Researcher: The target is a DUF1971 domain-containing protein from Alphaproteobacteria: MLNTFPNNLVRYSETSVFNEDTVPEGLQRNHKTKPGVWAKAVVTRGSIDYILEDTPEDVLRVDAGNFALIEPEVPHHVRVTGEVTFQLEFYRAQNT

The starting nanobody, numbered sequentially along its chain: EVQLVESGGGLVQAGGSLRLSCVASGIDIEDDELAWYRQPPGNERDWVATIYDDDTSYADSVKGRFTVSRDNAKNTLYLQMNSLEPEDTATYYCWDYDEGIWGQGTLVTVSS

Backbone model:
Amino acid sequence: MLNTFPNNLVRYSETSVFNEDTVPEGLQRNHKTKPGVWAKAVVTRGSIDYILEDTPEDVLRVDAGNFALIEPEVPHHVRVTGEVTFQLEFYRAQNT
Amino acid sequence: EVQLVESGGGLVQAGGSLRLSCVASGIDIEDDELAWYRQPPGNERDWVATIYDDDTSYADSVKGRFTVSRDNAKNTLYLQMNSLEPEDTATYYCWDYDEGIWGQGTLVTVSS
């Protein structure tokens, strides 16, 4: 799960920085990325919960200074319960 | 080639309306979480509106004036902007959260 980030990934985009008022609602519901699309949810203030839909009881709390790894096609959601600052960074393989 | 291309921007007087389009190519936007953002001159990109399935949400500053929608058959995301104000002046970008891609932007200028 957390150690599957391939060595050949490069960052190609990122979102604006979100706070508790601007986090997209779809990220807080069942969401997944397209094939080959990796992401990191990088937290700089507060925290988020990262939850895989297949194991919803296993809540990963991500505090400031850390990130959640988002693997392609894996259903997940983010839960925000307080003040937070975070951003998504998107990655794909150089050789497609 | 995978890309999003915005259009429909321009110069409009306060109180007027514009409809922005974002046409996707090389990808299918059906089922994707899609959003509009805007970047006022000299500022960061601000969230405007999101559509996921039939659910929509809006920034407080645009609620009641802007409507996001999509036409899956045309692979197109729309933003209907009514009652425009000078503060709405910005470059508007579409974003696909599932693909992690931005469009190139379309400039909207609202004169007083």
């Amino acid at each position: 799960m957390l150690n599957t980030f391939p060595n050949n990934l490069v960052r190609y985009s990122e979102t604006s920085v979100f706070n508790e008022d601007t986090v997209p609602e779809g990220l807080q519901r069942n969401h997944k990325t397209k094939p080959g699309v990796w992401a990191k949810a990088v937290v700089t203030r507060g925290s988020i919960d990262y939850i895989l839909e297949d194991t919803p009881e296993d809540v990963l709390r991500v505090d400031a200074g850390n990130f959640a790894l988002i693997e392609p096609e894996v259903p997940h959601h983010v839960r925000v319960t307080g003040e937070v600052t975070f951003q998504l960074e998107f990655y794909r393989a150089q050789n497609t | 080639e995978v890309q999003l291309v915005e259009s429909g921007g321009g110069l409009v007087q306060a109180g007027g309306s514009l409809r922005l389009s974002c046409v996707a190519s090389g990808i299918d936007i059906e089922d994707d979480e899609l959003a509009w953002y805007r970047q006022p001159p000299g500022n960061e990109r601000d969230w405007v509106a999101t559509i996921y399935d039939d659910d929509t949400s809006y920034a407080d500053s645009v609620k009641g004036r802007f409507t996001v929608s999509r036409d899956n058959a045309k692979n197109t995301l729309y933003l209907q902007m009514n009652s425009l104000e000078p503060e709405d002046t910005a470059t508007y970008y579409c974003w696909d959260y599932d693909e992690g891609i931005w469009g190139q932007g379309t400039l909207v200028t609202v004169s007083s």

Modeller: Every structure and binding change here is a computational prediction, unconfirmed by measurement.

Researcher: Does Y52K+D55K bind more tightly than the starting baseline?

Modeller: No, it is predicted to bind about as tightly, so the baseline stays. In CDR2, Y52 packs against target G26 and R29, while K52 only grazes target N30. K55 trades a salt bridge to target R29 for a like-charge encounter. These losses leave the tie unexplained.

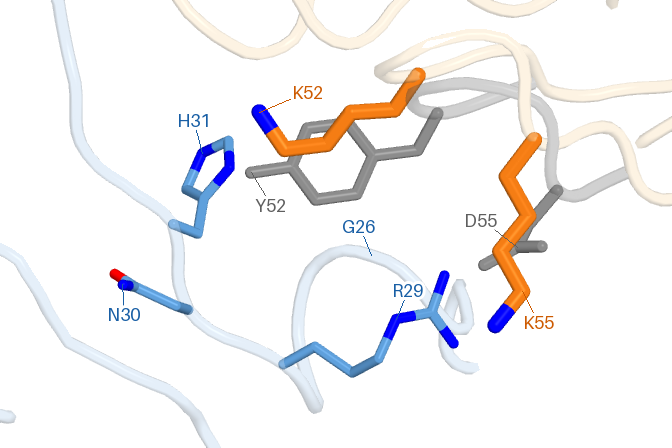
Y52K+D55K near target G26, R29 and N30, with old side chains gray, new ones orange and target residues blue. Here and below, any dashes link polar atoms that lie close in one sampled model; the text counts only contacts that most of the models share.

Researcher: Is Y97R+D98F a stronger binder or a weaker one?

Modeller: Far weaker by prediction, with no reliable pose, so we discard it. In CDR3, Y97 rests against target T15, F18 and P24, and D98 pairs its backbone with target K34. Arginine may suit that largely nonpolar patch poorly, but either mutation could be responsible.

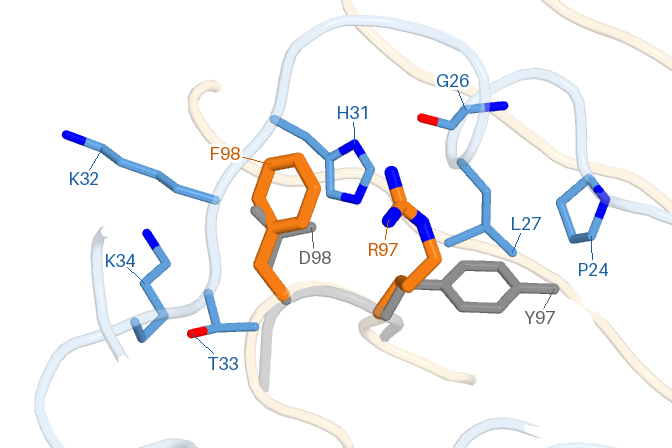
Y97R+D98F near target P24, L27 and K34.

Researcher: Should E33Y+W95H+E99D enhance affinity or reduce it?

Modeller: It is expected to reduce it, so the baseline stands. In CDR1, Y33 packs on target P24 and G26 but gives up E33's hydrogen bonds to target G26, L27 and H31. In CDR3, H95 only brushes target S13, T15 and F90, where tryptophan packs. D99's new salt bridge to target K34 apparently cannot compensate.

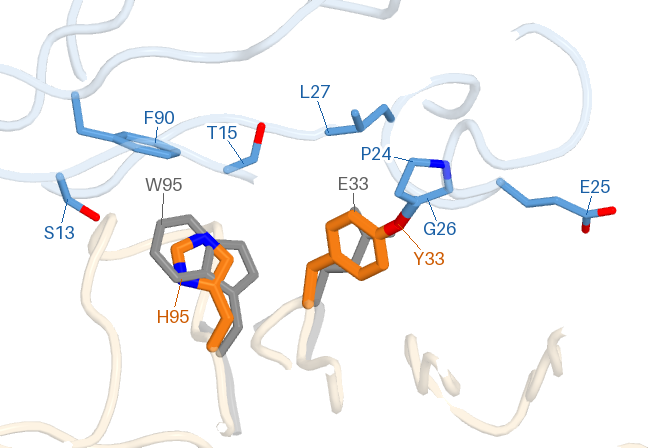
E33Y+W95H near target T15, P24, G26 and F90.

Researcher: Would dropping E33W+G100I mean missing a better binder?

Modeller: No, drop it: predicted binding falls steeply and the pose becomes uncertain. G100, in CDR3, hydrogen-bonds through its backbone to target S13, and isoleucine may crowd that close approach. Tryptophan also removes E33's carboxylate, which confounds the explanation.

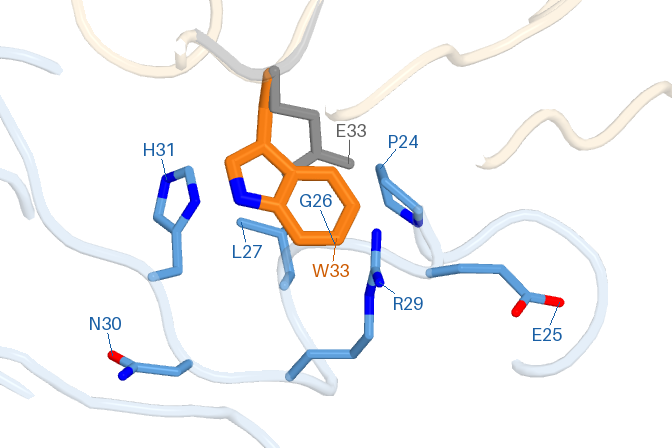
E33W laid onto the baseline pose, near target G26, L27 and H31.

Researcher: How does Y52K+D98N+E99D compare with the baseline?

Modeller: It is predicted to outperform it and becomes the baseline. K52 now hydrogen-bonds to the backbone of target G26, R29 and N30, despite R29's positive charge. N98 keeps its pairing with target K34 and adds a bond to target K32's backbone. D99 retains the backbone bond to target Y12. Satisfying more of the target's backbone plausibly helps.

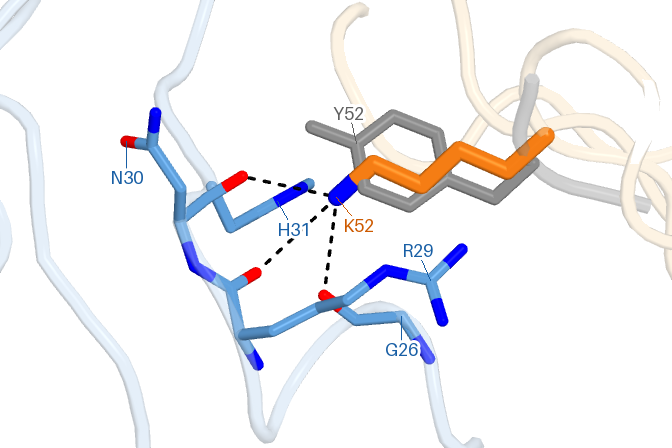
Y52K near target G26, R29 and N30.

Researcher: Does W95T+G100V leave binding better or worse?

Modeller: Much worse in the model, with no dependable pose, so we reject it. Threonine cannot match W95's reach across target T15 and F90, and branched valine may hinder G100's backbone bond to target S13.

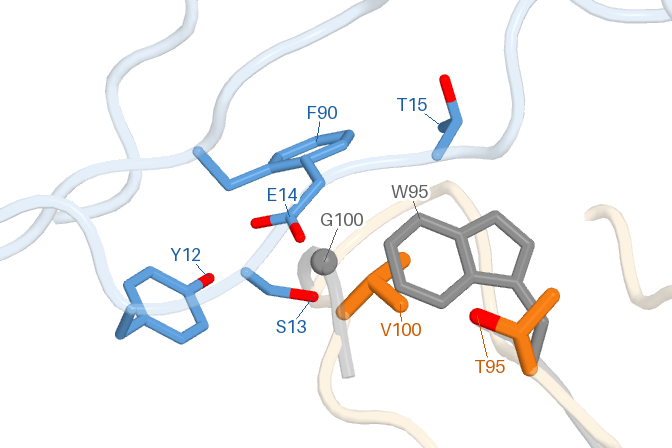
W95T+G100V near target S13, T15 and F90.

Researcher: Does D55K+S57N bind more tightly than the baseline?

Modeller: Yes, by prediction, and it is carried forward. K55 exchanges aspartate's salt bridge to target R29 for one to target E25, which N57, its CDR2 neighbour, lightly touches. Serine there has no steady contact. Unlike in the first round, K55 finds an acidic partner, which may explain the gain.

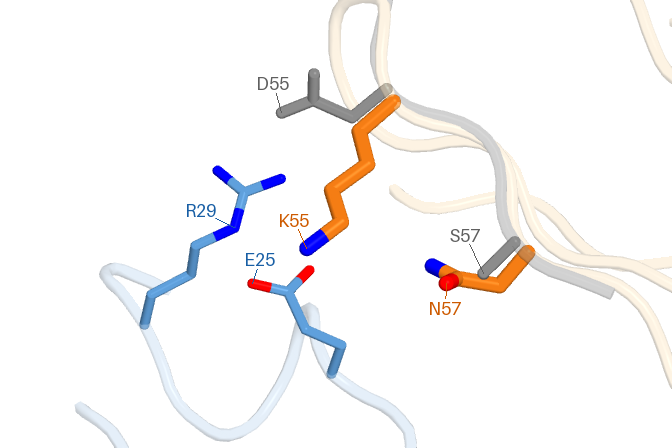
D55K+S57N near target E25 and R29.

Researcher: Is E33Y+I101L stronger or weaker?

Modeller: Predicted weaker, so we leave it behind. Y33 adds packing on target P24 but loses the bond to target L27. In CDR3, L101 loses isoleucine's faint touch on target Y12 and S13. K52 also sheds backbone bonds to target G26 and R29, and K55 sits near R29's like charge, suggesting a disturbed fit.

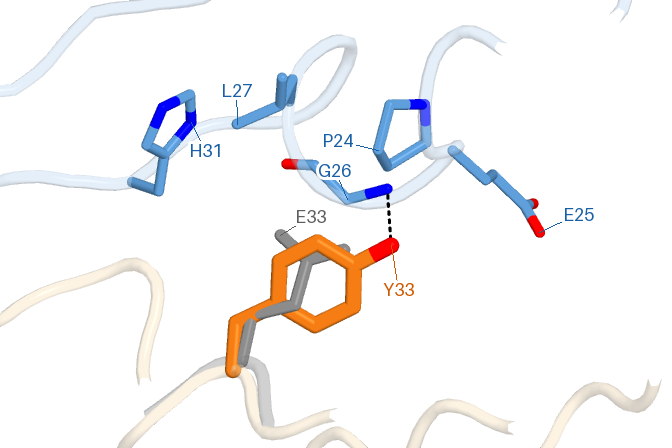
E33Y near target P24, G26 and L27.

Researcher: Should D53T+N98S+G100N enhance affinity or reduce it?

Modeller: A large reduction is expected, with no trustworthy pose, and the baseline holds. Threonine cannot keep D53's salt bridge from CDR2 to target R29, serine may miss target K32's backbone, and asparagine adds bulk beside target S13. Any could contribute.

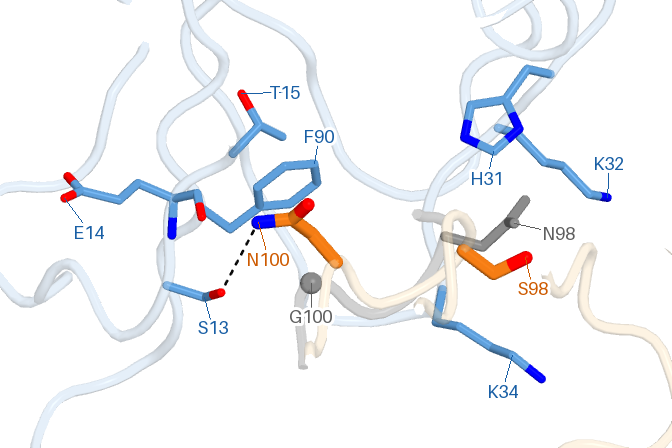
N98S+G100N near target S13, K32 and K34.

Researcher: Would I miss a better binder by dropping Y97R+D99S+G100A?

Modeller: No, modelled binding declines sharply, without a settled pose, so it goes. Y97's ring against target T15 and P24 is removed, along with D99's charge near target K34. Even alanine might be too large at binder position 100, though this combination cannot establish that.

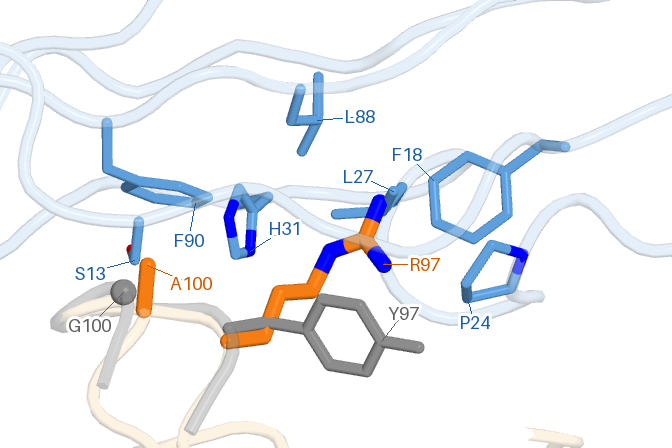
Y97R+G100A laid onto the baseline pose, near target S13, F18 and P24.

Researcher: Evaluate K52F+K55H+N98D against the baseline.

Modeller: It is predicted to underperform and is not kept. F52 packs on target G26, but its ring cannot replace lysine's hydrogen bonds. H55 loses the salt bridge to target E25, and D53 loses its own to target R29. D98 drops the bond to target K32, probably because a carboxylate cannot donate one as an amide does.

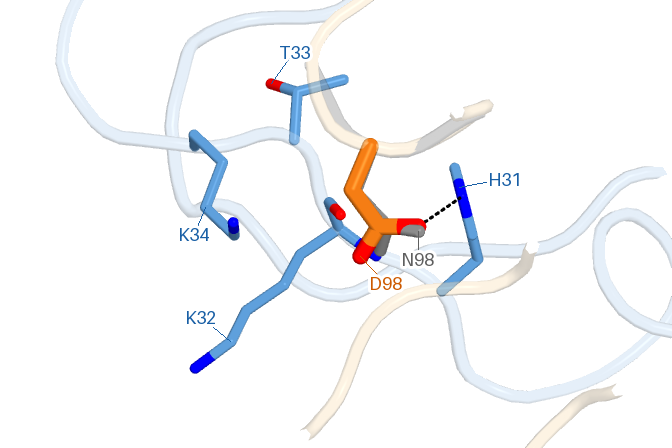
N98D near target K32 and K34.

Researcher: Does E33Y+I101W leave binding better or worse?

Modeller: Better, as modelled, making it the baseline. Y33 packs against target P24, G26, L27 and H31, while W101 rests on target Y12. Y97 gains contacts with target L27 and H31, and D99 a salt bridge to target R92. Only position 101 differs from E33Y+I101L, so tryptophan beats leucine here, perhaps because its broad ring reaches the target and steadies the fit.

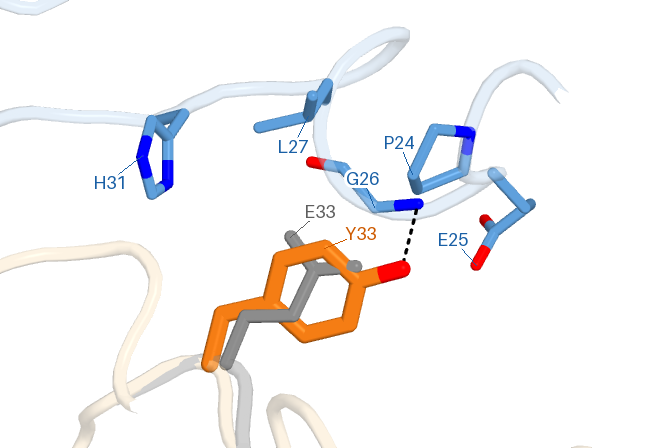
E33Y near target P24, G26, L27 and H31.

Researcher: Does K52R+Y97G bind more tightly?

Modeller: No, far less tightly by prediction, so the baseline stays. G97 keeps the backbone bond to target H31 but has no ring to cover target P24 and L27. R52 gains a bond to target H31 while losing target G26. Salt bridges to target R29 and R92 also disappear, so the damage appears to spread.

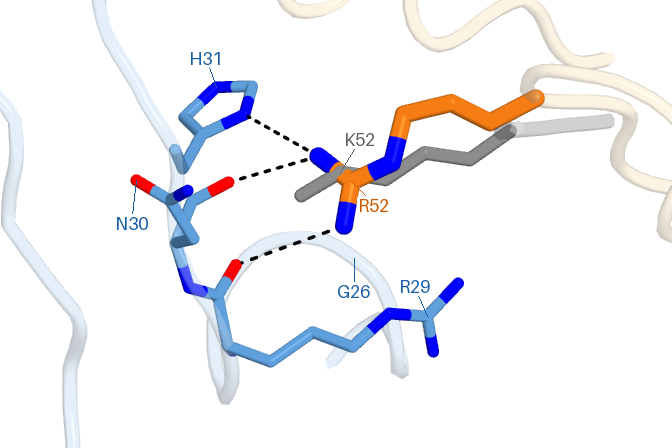
K52R near target G26, R29, N30 and H31.

Researcher: Is D28E+D32G+Y97I stronger or weaker?

Modeller: Much weaker in the model, with no convincing pose, and we set it aside. In CDR1, D28 holds target K34 by a backbone bond and D32 by a salt bridge, which glycine cannot form. Isoleucine is nonpolar but may not reproduce Y97's flat packing on target P24 and L27.

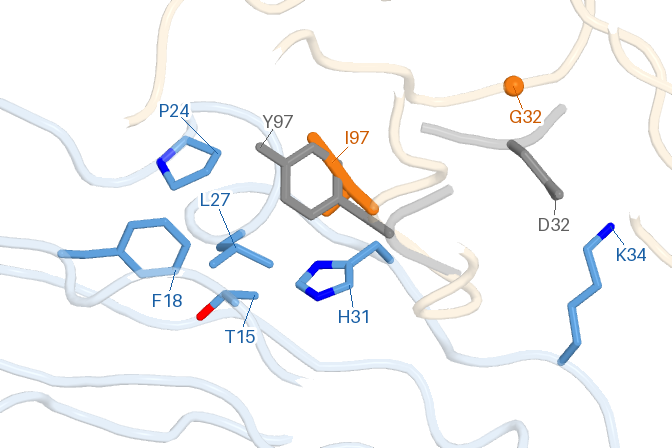
D32G+Y97I near target P24, L27 and K34.

Researcher: Should D28Y+W95H enhance affinity or reduce it?

Modeller: It is expected to enhance it and becomes the baseline. Y28 keeps the backbone bond to target K34. H95 only grazes target T15, surrendering tryptophan's packing on target S13, T15 and F90, and D99 loses its salt bridge to target R92. The contacts do not explain this gain, but tryptophan at 95 is evidently dispensable here.

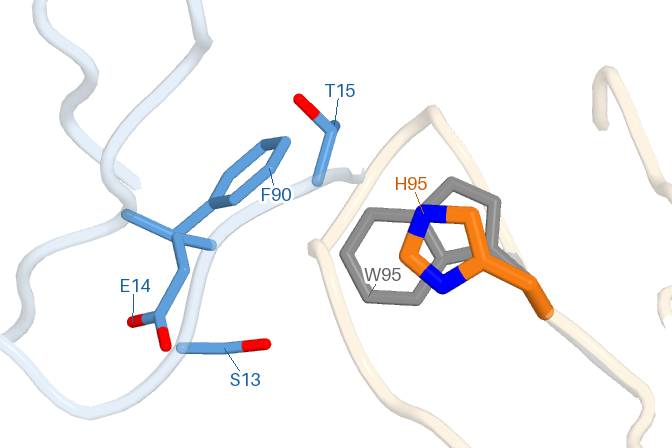
W95H near target S13, T15 and F90.

Researcher: Would dropping D32S+K52E cost me a better binder?

Modeller: No, drop it; predicted binding is far poorer. S32 loses the salt bridge to target K34, and Y28's bond there goes too. E52 forms a salt bridge with target R29 but approaches acidic target E25, while Y33 slips off target P24. Matching one charge seems insufficient when neighbouring contacts suffer.

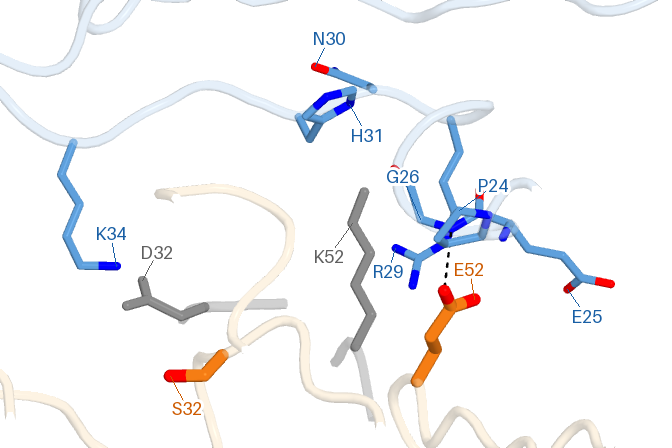
D32S+K52E near target E25, R29 and K34.

Researcher: How does Y28F+D99F+W101Y compare with the baseline?

Modeller: It is predicted to underperform, so the baseline remains. F28 and F99 keep their backbone bonds to target K34 and Y12 respectively, and F99 adds packing on target V37. Y101 still meets target Y12 but hydrogen-bonds to target R92, where tryptophan packs. The smaller ring, or the lost negative charge near two basic residues, may be the cost.

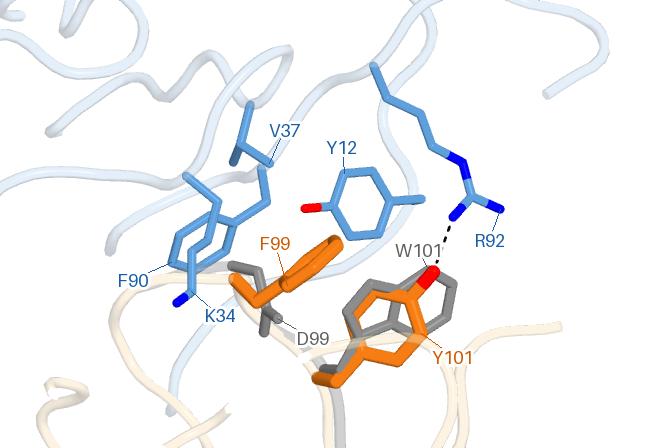
D99F+W101Y near target Y12, K34, V37 and R92.

Researcher: Which design is best overall?

Modeller: The one carrying D28Y+E33Y+Y52K+D55K+S57N+W95H+D98N+E99D+I101W, predicted to bind far better than the start, with a confidently modelled interface: EVQLVESGGGLVQAGGSLRLSCVASGIYIEDDYLAWYRQPPGNERDWVATIKDDKTNYADSVKGRFTVSRDNAKNTLYLQMNSLEPEDTATYYCHDYNDGWWGQGTLVTVSS

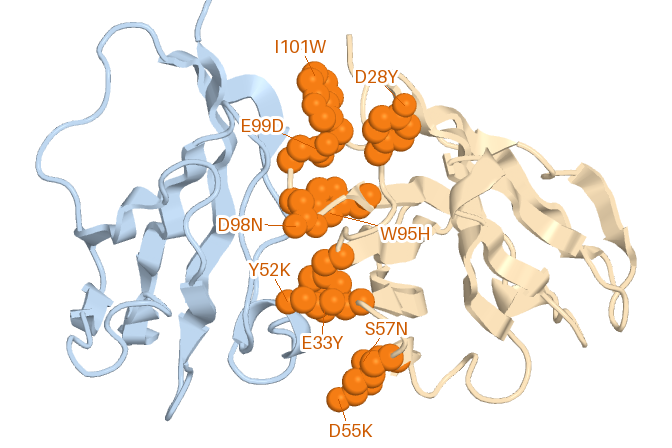
The final complex, target pale blue and binder pale orange, with side chains that differ from the start as orange spheres.

Researcher: What does this target want from a binder?

Modeller: The predictions favor backbone hydrogen bonds from binder positions 99, 100 and 102 to target Y12, S13 and E14, and from 28 and 98 to target K34. They favor hydrogen-bond donors, K52 and N98, facing the backbone of the target loop from G26 to K32, and opposite charges: binder D32, D53 and K55 against target K34, R29 and E25.

They also favor aromatic rings, with binder Y97 on target P24 and W101 on target Y12 and R92. Y33 covers target P24, G26, L27 and H31, but features in a gain only alongside W101.

Avoid enlarging binder G100, replacing Y97 or removing D32's charge. Every variant doing so is predicted to bind far worse, although each carries other mutations too, so the individual blame is inferred.